User: The target is a TipAS antibiotic-recognition domain-containing protein: MAAEMNGIYRELAAIRHTDPRAQGAQTAIRKWFDFLNLHFGNYTPEAFKGLGQMYIEDSRFTKNIDQFGEGLATFMAAAMAEFANQTEE

The starting binder is a nanobody, with residues numbered sequentially along each chain: QVKLQESGGGLVQPGESLTLSCAVSVRLSDLGVVGWYRQAPGKQREMVASIFVNGKTVYLDSVKGRFTVSRDNTKNTVKLQMNSLKPEDTAIYYCNALGPYTDIMESYWGQGTQVTVSS

Predicted structure:
Amino acid sequence: MAAEMNGIYRELAAIRHTDPRAQGAQTAIRKWFDFLNLHFGNYTPEAFKGLGQMYIEDSRFTKNIDQFGEGLATFMAAAMAEFANQTEE
Amino acid sequence: QVKLQESGGGLVQPGESLTLSCAVSVRLSDLGVVGWYRQAPGKQREMVASIFVNGKTVYLDSVKGRFTVSRDNTKNTVKLQMNSLKPEDTAIYYCNALGPYTDIMESYWGQGTQVTVSS
């Protein structure tokens, strides 16, 4: 679980300077969504978006996520929000 | 090591209320998110309501307006007030705590409490 989680964070970090709304970012952030659903339980799009907002609103989350790459938390928050908007229909 | 203990489940009639409690063995401020999840027979576990350390809350759409998650930092307790209960709310309810870190291996689960709403 930890190794899979870290792998997802590393993949997201590698593309963190791309547009979080683009297809590549959305494909990658779906892996994070699927990981959470598998290990915790089904997240609504709103809950997923809320979790992403916490990554940038709580400096402890930001600091730990940005260990994988500066700006990763901001990228993930934006990608998670866009993913939630696209799936709320 | 964080320990969580759910309580407050039971058998109720449709339209009635229950309050679930999750007692946490550490200060809530040392955690990032405490959430309530439920699993009905034959279904996948789903997130019902979460409360973040900053006080923000998020709810499953089908429980919005009926369920309220809240916390008491002095008692290290997170509560789920469940009003207007429906048979579809029947499930084992679990609390889960997640630290403010990326390492999901530090998530912690309670043993669950059964909520049954008679049909």
């Amino acid at each position: 679980m930890a190794a899979e989680m870290n792998g997802i964070y590393r993949e997201l970090a590698a593309i963190r300077h791309t547009d979080p709304r683009a297809q590549g970012a959305q494909t990658a952030i779906r892996k994070w969504f699927d990981f959470l659903n598998l290990h915790f339980g089904n997240y609504t799009p709103e809950a997923f978006k809320g979790l992403g907002q916490m990554y940038i609103e709580d400096s402890r989350f930001t600091k730990n996520i940005d260990q994988f790459g500066e700006g990763l938390a901001t990228f993930m928050a934006a990608a998670m929000a866009e993913f939630a908007n696209q799936t709320e229909e | 090591q964080v320990k969580l203990q759910e309580s407050g489940g039971g058998l109720v009639q449709p339209g009635e209320s229950l309050t679930l409690s999750c007692a946490v063995s550490v200060r809530l401020s040392d955690l990032g998110v405490v959430g309530w999840y439920r699993q009905a027979p034959g279904k996948q576990r789903e997130m019902v309501a979460s409360i973040f350390v900053n006080g923000k809350t998020v709810y499953l759409d089908s429980v919005k307006g009926r369920f309220t998650v809240s916390r008491d930092n002095t008692k290290n307790t997170v509560k789920l007030q469940m009003n207007s209960l429906k048979p579809e709310d029947t499930a084992i309810y679990y609390c889960n705590a997640l630290g403010p870190y990326t390492d999901i291996m530090e998530s912690y689960w309670g043993q669950g409490t059964q909520v049954t709403v008679s049909s």

Model: Every structure and effect described here is computed, not measured.

User: The first round puts glycine in place of binder Asp30, lysine in place of Asn96 and serine in place of Gly99. Asn96 rests on target Phe40, while the other two graze target Arg60 and Phe61, respectively. Is this an upgrade or a downgrade for binding?

Model: A large predicted downgrade, with no reliable pose. A charge beside the Phe40 ring may be costly, but the three effects cannot be separated.

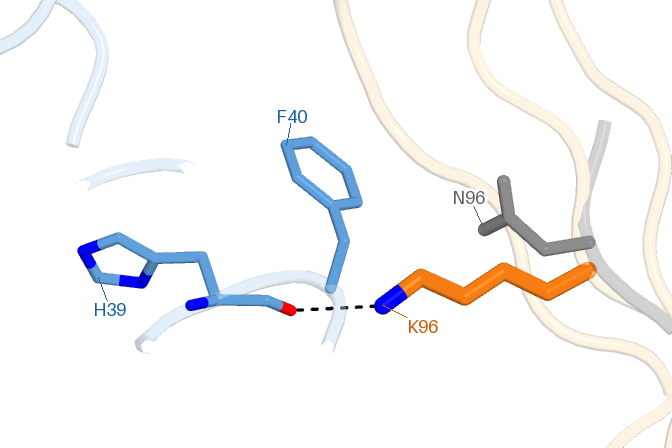
Lysine in place of Asn96 near target His39 and Phe40, with the old side chain gray, the new one orange and target residues blue. Dashes in these pictures mark polar contacts in a single prediction; the text follows the consensus of the predictions, so the two can differ.

User: Next is aspartate in place of Val58, which lies against target Glu46 and Ala47. Does it bind less well than the starting design?

Model: Yes, far less well in the prediction, and its placement is uncertain. Aspartate probably gives up a nonpolar contact while repelling Glu46.

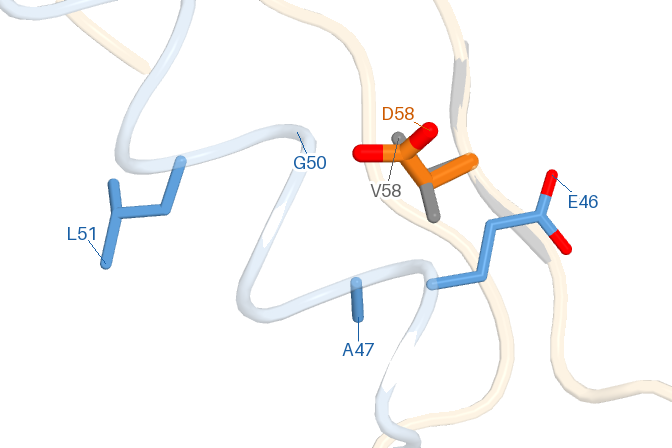
Aspartate in place of Val58, overlaid on the earlier pose near target Glu46 and Ala47.

User: Take valine in place of Ile104 and arginine in place of Glu106, in CDR3. Ile104 touches target Met1, Met5, Phe35 and Phe40; Glu106 has no stable partner. Do they reduce affinity?

Model: Yes, they reduce predicted affinity. The binder shifts, bringing Val104 against target Phe61, Asn64 and Ile65, while Arg106 stays unpaired. Lost hydrogen bonds to target Phe40, Tyr43 and Arg60 may outweigh the new contacts.

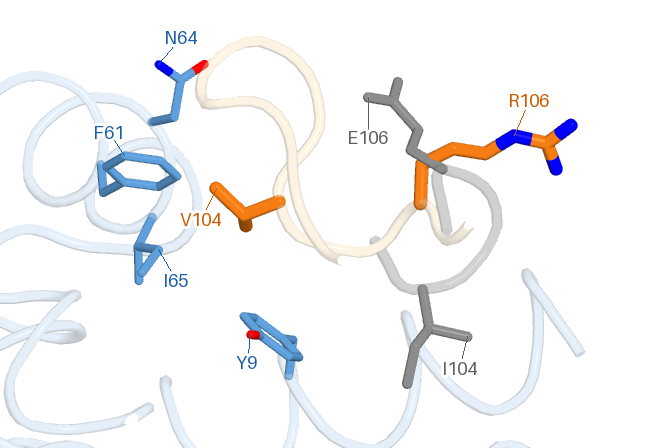
Valine in place of Ile104 and arginine in place of Glu106 near target Phe61, Asn64 and Ile65, with the old binder overlaid on the new pose.

User: Gly32 skims target Arg60 and Phe61, and binder Ser107 sits against target Phe40. Would phenylalanine in place of Gly32 and glycine in place of Ser107 mature affinity?

Model: No, modelled affinity erodes, and no clear pose emerges. The new ring may crowd the interface, or the Phe40 contact may be missed.

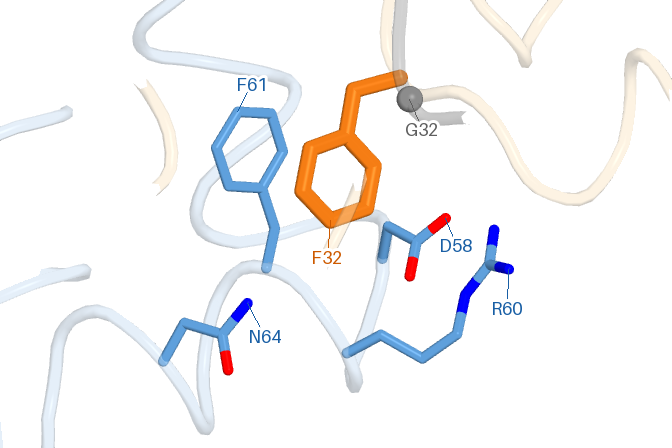
Phenylalanine in place of Gly32 near target Asp58, Arg60 and Phe61.

User: Now valine in place of Leu31, leucine in place of Phe52 and alanine in place of Asn54. Leu31's backbone hydrogen-bonds to target Arg60, Phe52 covers target Gly50, Leu51 and Met54, and Asn54 hydrogen-bonds to target Glu57. What is the impact on binding?

Model: Negative, the prediction suggests. Without a dependable pose, contacts cannot explain why.

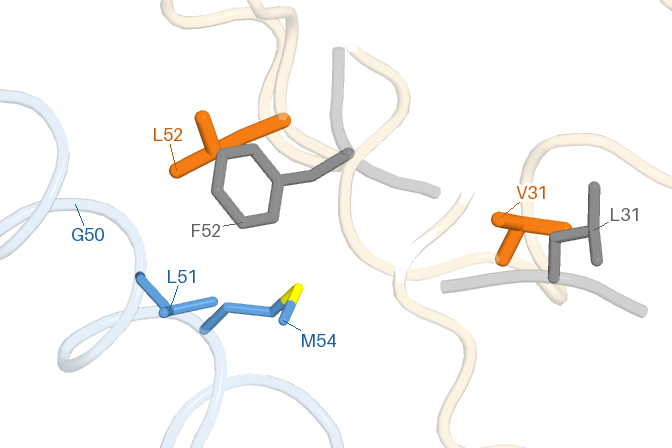
Leucine in place of Phe52 and valine in place of Leu31, with target Gly50, Leu51 and Met54.

User: Thr102 meets target Tyr9, Asn64 and Ile65, and binder Asp103 brushes target Ala2 and Met5. With serine in place of Thr102 and proline in place of Asp103, is binding weaker or stronger?

Model: Probably neither; the predictions are roughly equal. Both new residues graze target Asn64, and proline also skims target Gln67, so threonine's packing seems dispensable. Neither is kept.

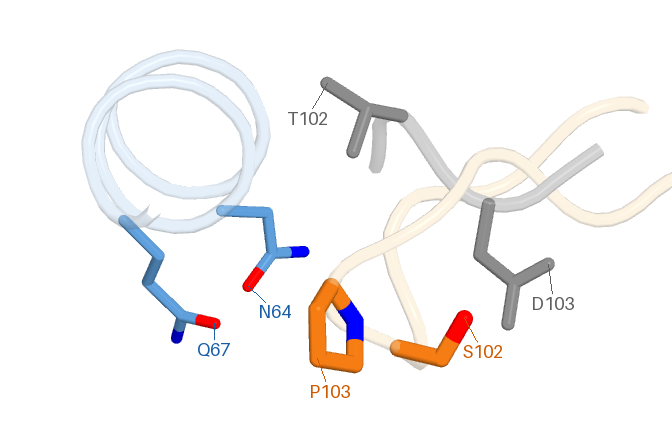
Serine in place of Thr102 and proline in place of Asp103 near target Asn64 and Gln67, with the old binder overlaid on the new pose.

User: Consider serine in place of Pro100 and aspartate in place of Met105. Pro100 presses on target Arg60 and Phe61, and its backbone hydrogen-bonds to target Asn64; Met105 has no consistent contact. Upgrade or downgrade?

Model: A sideways move in predicted binding, so the starting design stays. Ser100 only brushes Phe61, but Asp105 meets target Met5 and hydrogen-bonds to target Asn6. Gains and losses here and elsewhere plausibly cancel.

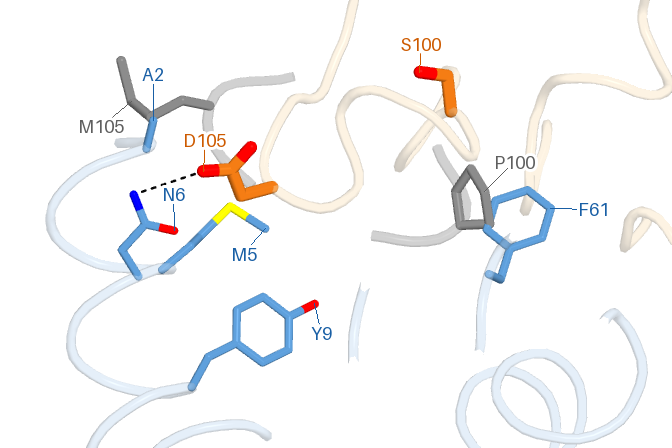
Aspartate in place of Met105 and serine in place of Pro100 near target Met5, Asn6 and Phe61, with the old binder overlaid on the new pose.

User: Does threonine in place of Leu31, whose backbone bonds to target Arg60, make the design bind less well?

Model: No, it is predicted to bind just as well, and is not kept. The hydrogen bond survives, presumably because it uses only the binder's backbone.

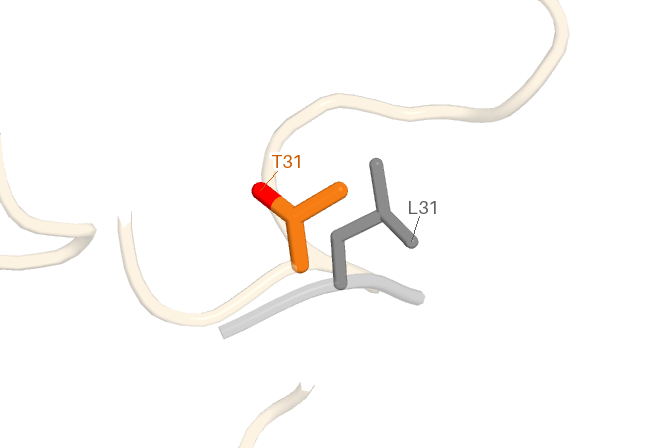
Threonine in place of Leu31, with no target residue near enough to draw.

User: Does tryptophan in place of Phe52, over target Gly50, Leu51 and Met54, reduce affinity?

Model: Yes, computed affinity falls. Tryptophan covers the same residues, but the binder moves, gaining some contacts and losing hydrogen bonds that include those to target Tyr43 and Arg60. The larger ring probably forces a poorer fit.

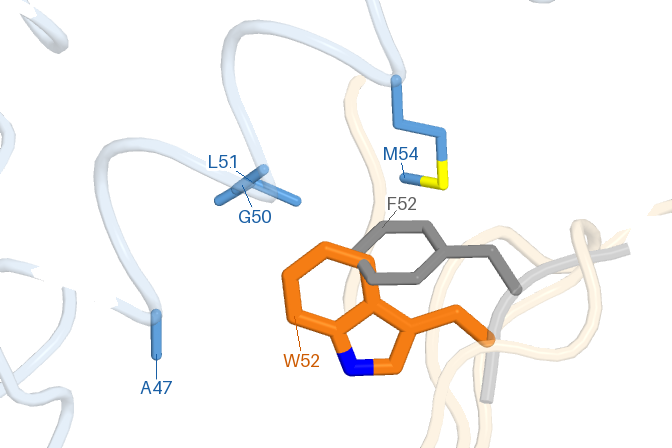
Tryptophan in place of Phe52 near target Gly50, Leu51 and Met54.

User: Would aspartate in place of Asn96, against target Phe40, be affinity-maturing?

Model: No, predicted affinity erodes sharply, leaving no trustworthy pose. Aspartate is about asparagine's size, so burying a charge is the likely problem, consistent with the earlier lysine.

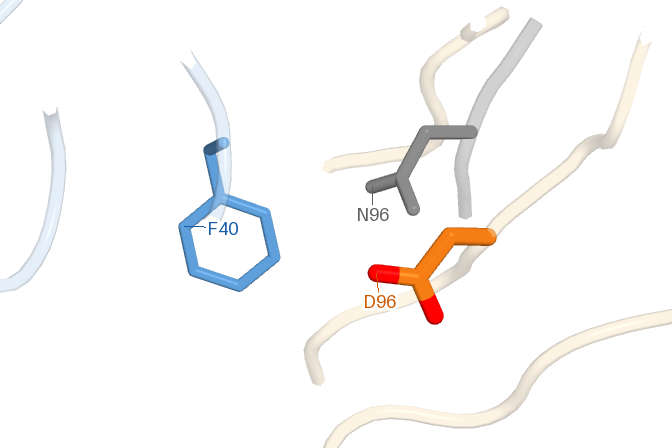
Aspartate in place of Asn96 beside target Phe40.

User: Next come aspartate in place of Gly99, which grazes target Phe61, and asparagine in place of Ile104, which touches target Met1, Met5, Phe35 and Phe40. How would you describe the impact?

Model: Positive for predicted binding, making this the best design so far. Asp99 has no lasting contact, and Asn104 only skims target Met5 and Asn6. The contacts do not explain the gain, but both substitutions carry forward.

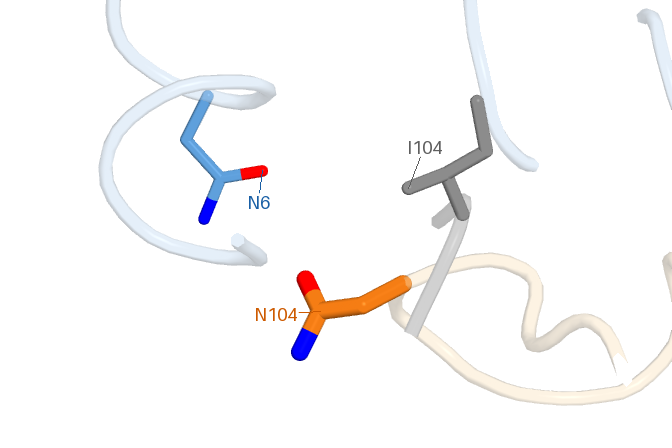
Asparagine in place of Ile104 near target Asn6, with the old binder overlaid on the new pose.

User: Tyr101 leans on target Arg60 and hydrogen-bonds to it. With glutamate in place of Tyr101, is binding weaker or stronger than in the best design so far?

Model: Stronger, by prediction, and it is kept. Glutamate still lies against Arg60 and now forms a salt bridge with it, the likely source of the gain.

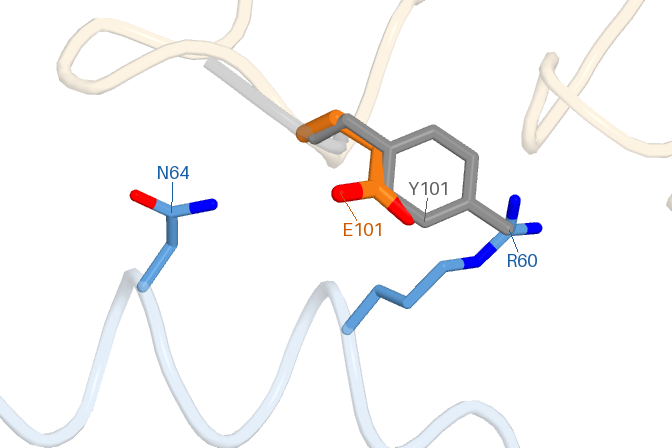
Glutamate in place of Tyr101 near target Arg60 and Asn64.

User: This round has asparagine in place of Leu98, alanine in place of Asp103 and threonine in place of Ser107. The old residues contact target Phe61, Asn64 (lightly) and Phe40, respectively. Upgrade or downgrade?

Model: A predicted downgrade. Asn98 and Thr107 keep those partners, Ala103 has none, and binder Met105 leaves target Ile65. Polar asparagine may suit the Phe61 ring less than leucine does, though its effect is not isolated.

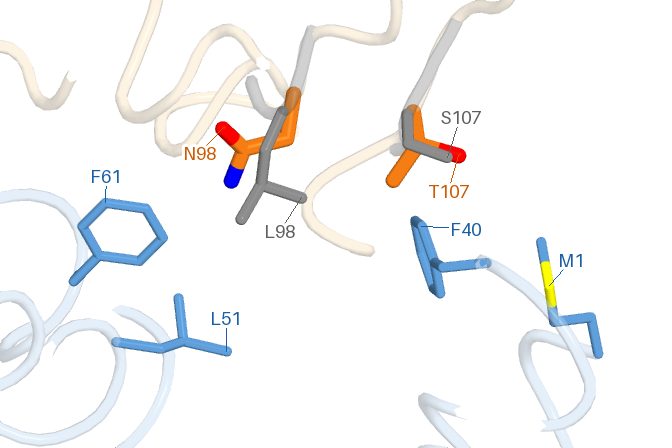
Asparagine in place of Leu98 and threonine in place of Ser107 near target Phe40 and Phe61.

User: Lys56 has no regular partner, and Thr102 now just brushes target Asn64. With arginine in place of Lys56 and tyrosine in place of Thr102, does the design bind less well?

Model: Yes, less well as modelled. Arg56 forms a salt bridge with target Glu57, but Tyr102 finds no stable contact and binder Glu101 loses its bridge to target Arg60. That loss may outweigh the gain.

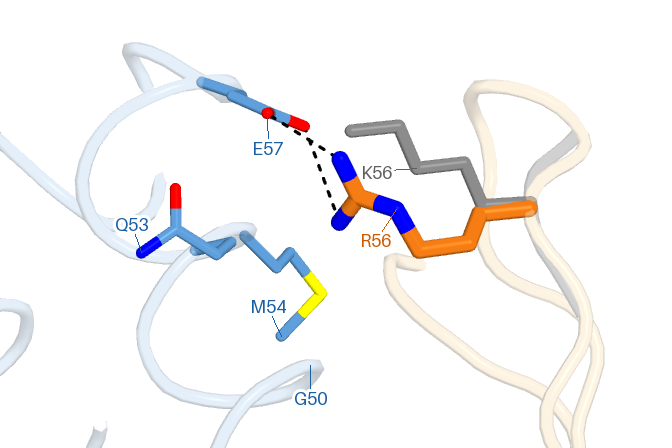
Arginine in place of Lys56 near target Gln53, Met54 and Glu57.

User: Take tryptophan in place of Gly32, histidine in place of the unpaired Lys56 and leucine in place of Met105. Gly32 skims target Asp58, Arg60 and Phe61; Met105 now nestles against target Tyr9, Phe61, Asn64 and Ile65. Do they reduce affinity?

Model: Yes, predicted affinity drops greatly, with no settled pose. Tryptophan may not fit where glycine did, although the other substitutions could contribute.

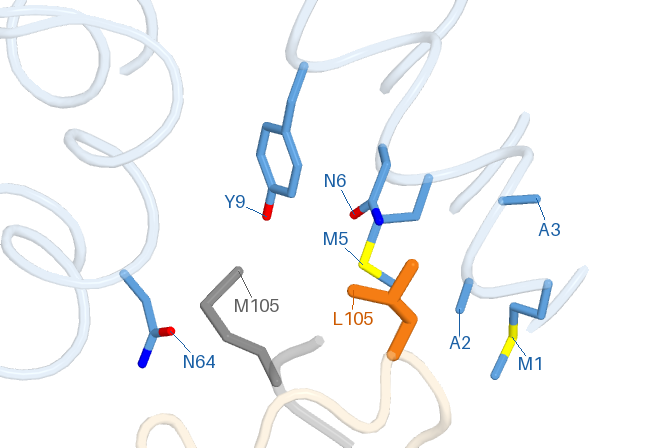
Leucine in place of Met105, overlaid on the earlier pose near target Met5, Tyr9 and Asn64.

User: Would valine in place of Glu101, the salt-bridge partner of target Arg60, mature affinity?

Model: No, it erodes computed affinity. Valine merely grazes target Arg60 and Asn64, supporting the idea that the charge pair matters.

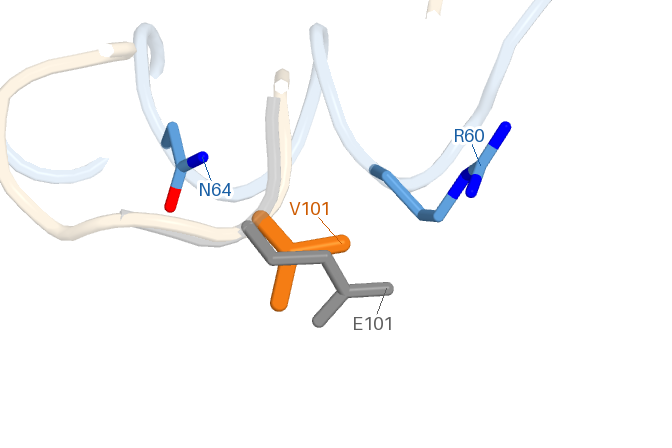
Valine in place of Glu101 near target Arg60 and Asn64.

User: Gly32 lightly touches target Asp58, Arg60 and Phe61, and binder Val33 brushes target Leu51 and Phe61. What is the impact of tyrosine in place of each?

Model: Strongly negative for predicted binding, with no convincing pose. Two large rings probably need more room than this spot offers.

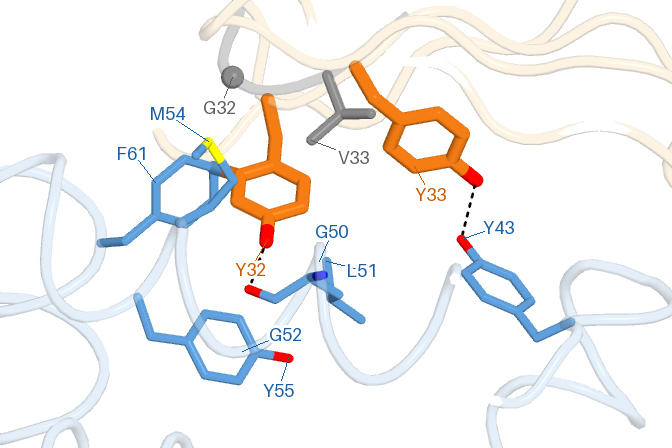
Tyrosines in place of Gly32 and Val33 near target Leu51, Met54 and Phe61.

User: Now glycine in place of Phe52, arginine in place of Lys56 and threonine in place of Val58, all in CDR2. Phe52 covers target Gly50, Leu51 and Met54, binder Lys56 is unpaired, and Val58 meets target Glu46 and Ala47. Weaker or stronger?

Model: Stronger in the prediction, and all three are kept. Gly52 hardly reaches Met54, but Arg56 lies along target Gln53, Met54 and Glu57, forming a salt bridge with Glu57. Thr58 rests on target Ala47 and Gly50. Removing the ring may let arginine settle against the helix, though no single substitution can take the credit.

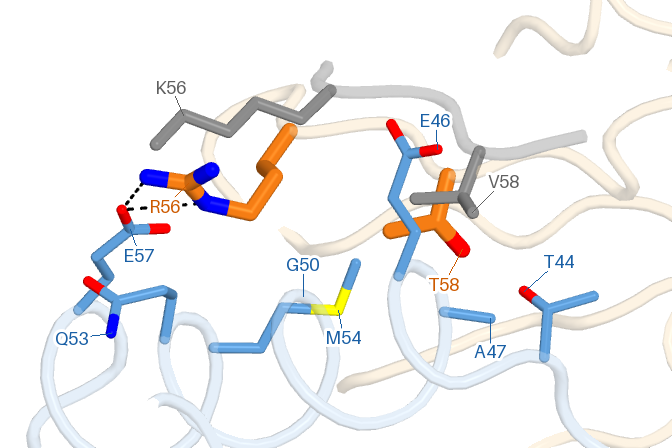
Arginine in place of Lys56 and threonine in place of Val58 near target Ala47, Gly50, Met54 and Glu57.

User: Consider alanine in place of Ser29, histidine in place of Gly32 and methionine in place of Leu98. Ser29's backbone hydrogen-bonds to target Arg60, Gly32 skims target Asp58, Arg60 and Phe61, and binder Leu98 rests on that Phe61. Upgrade or downgrade?

Model: A downgrade in expected binding. Ala29 keeps the bond, and Met98 moves to target Phe40. His32 hydrogen-bonds to target Asp58 and Asn64 and presses on Arg60 and Phe61. However, binder Asp30 and Leu31 lose their backbone bonds to Arg60, and Pro100 its packing there, perhaps because histidine crowds them.

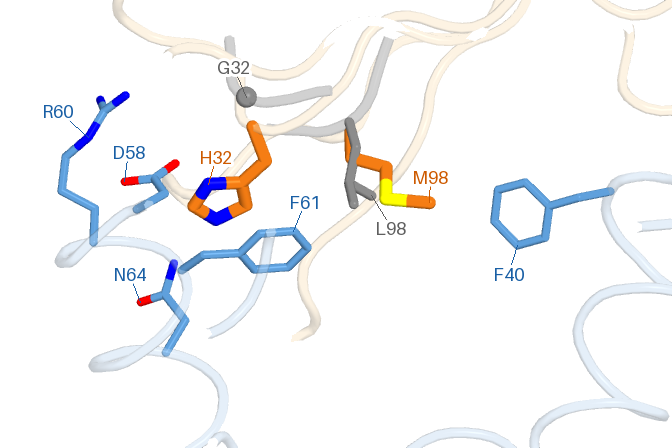
Histidine in place of Gly32 and methionine in place of Leu98 near target Phe40, Asp58, Arg60 and Phe61.

User: Which design is best overall?

Model: The one with Gly52, Arg56, Thr58, Asp99, Glu101 and Asn104, predicted to bind far better than the start: QVKLQESGGGLVQPGESLTLSCAVSVRLSDLGVVGWYRQAPGKQREMVASIGVNGRTTYLDSVKGRFTVSRDNTKNTVKLQMNSLKPEDTAIYYCNALDPETDNMESYWGQGTQVTVSS

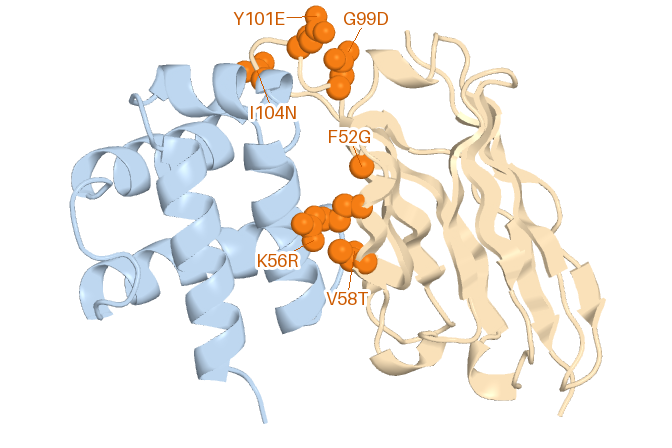
The final complex, with the target pale blue, the binder pale orange and side chains that differ from the start as orange spheres.

User: What does this target want from a binder?

Model: The predictions favor uncharged residues around target Phe40, supplied by binder Tyr37, Asn96, Ser107 and Trp109, and nonpolar ones against target Phe61, supplied by binder Val33, Leu98, Pro100 and Met105. Target Arg60 is best served by glutamate at binder position 101 and backbone hydrogen bonds from positions 29 to 31. Along the target helix from Ala47 to Glu57, they favor binder Gly52, Arg56 and Thr58 as a set.

They disfavor a charge at binder position 96, aspartate at 58, tryptophan at 52 and valine at 101. Position 32 is probably best left as glycine: every bulky replacement fares worse, though always alongside other substitutions.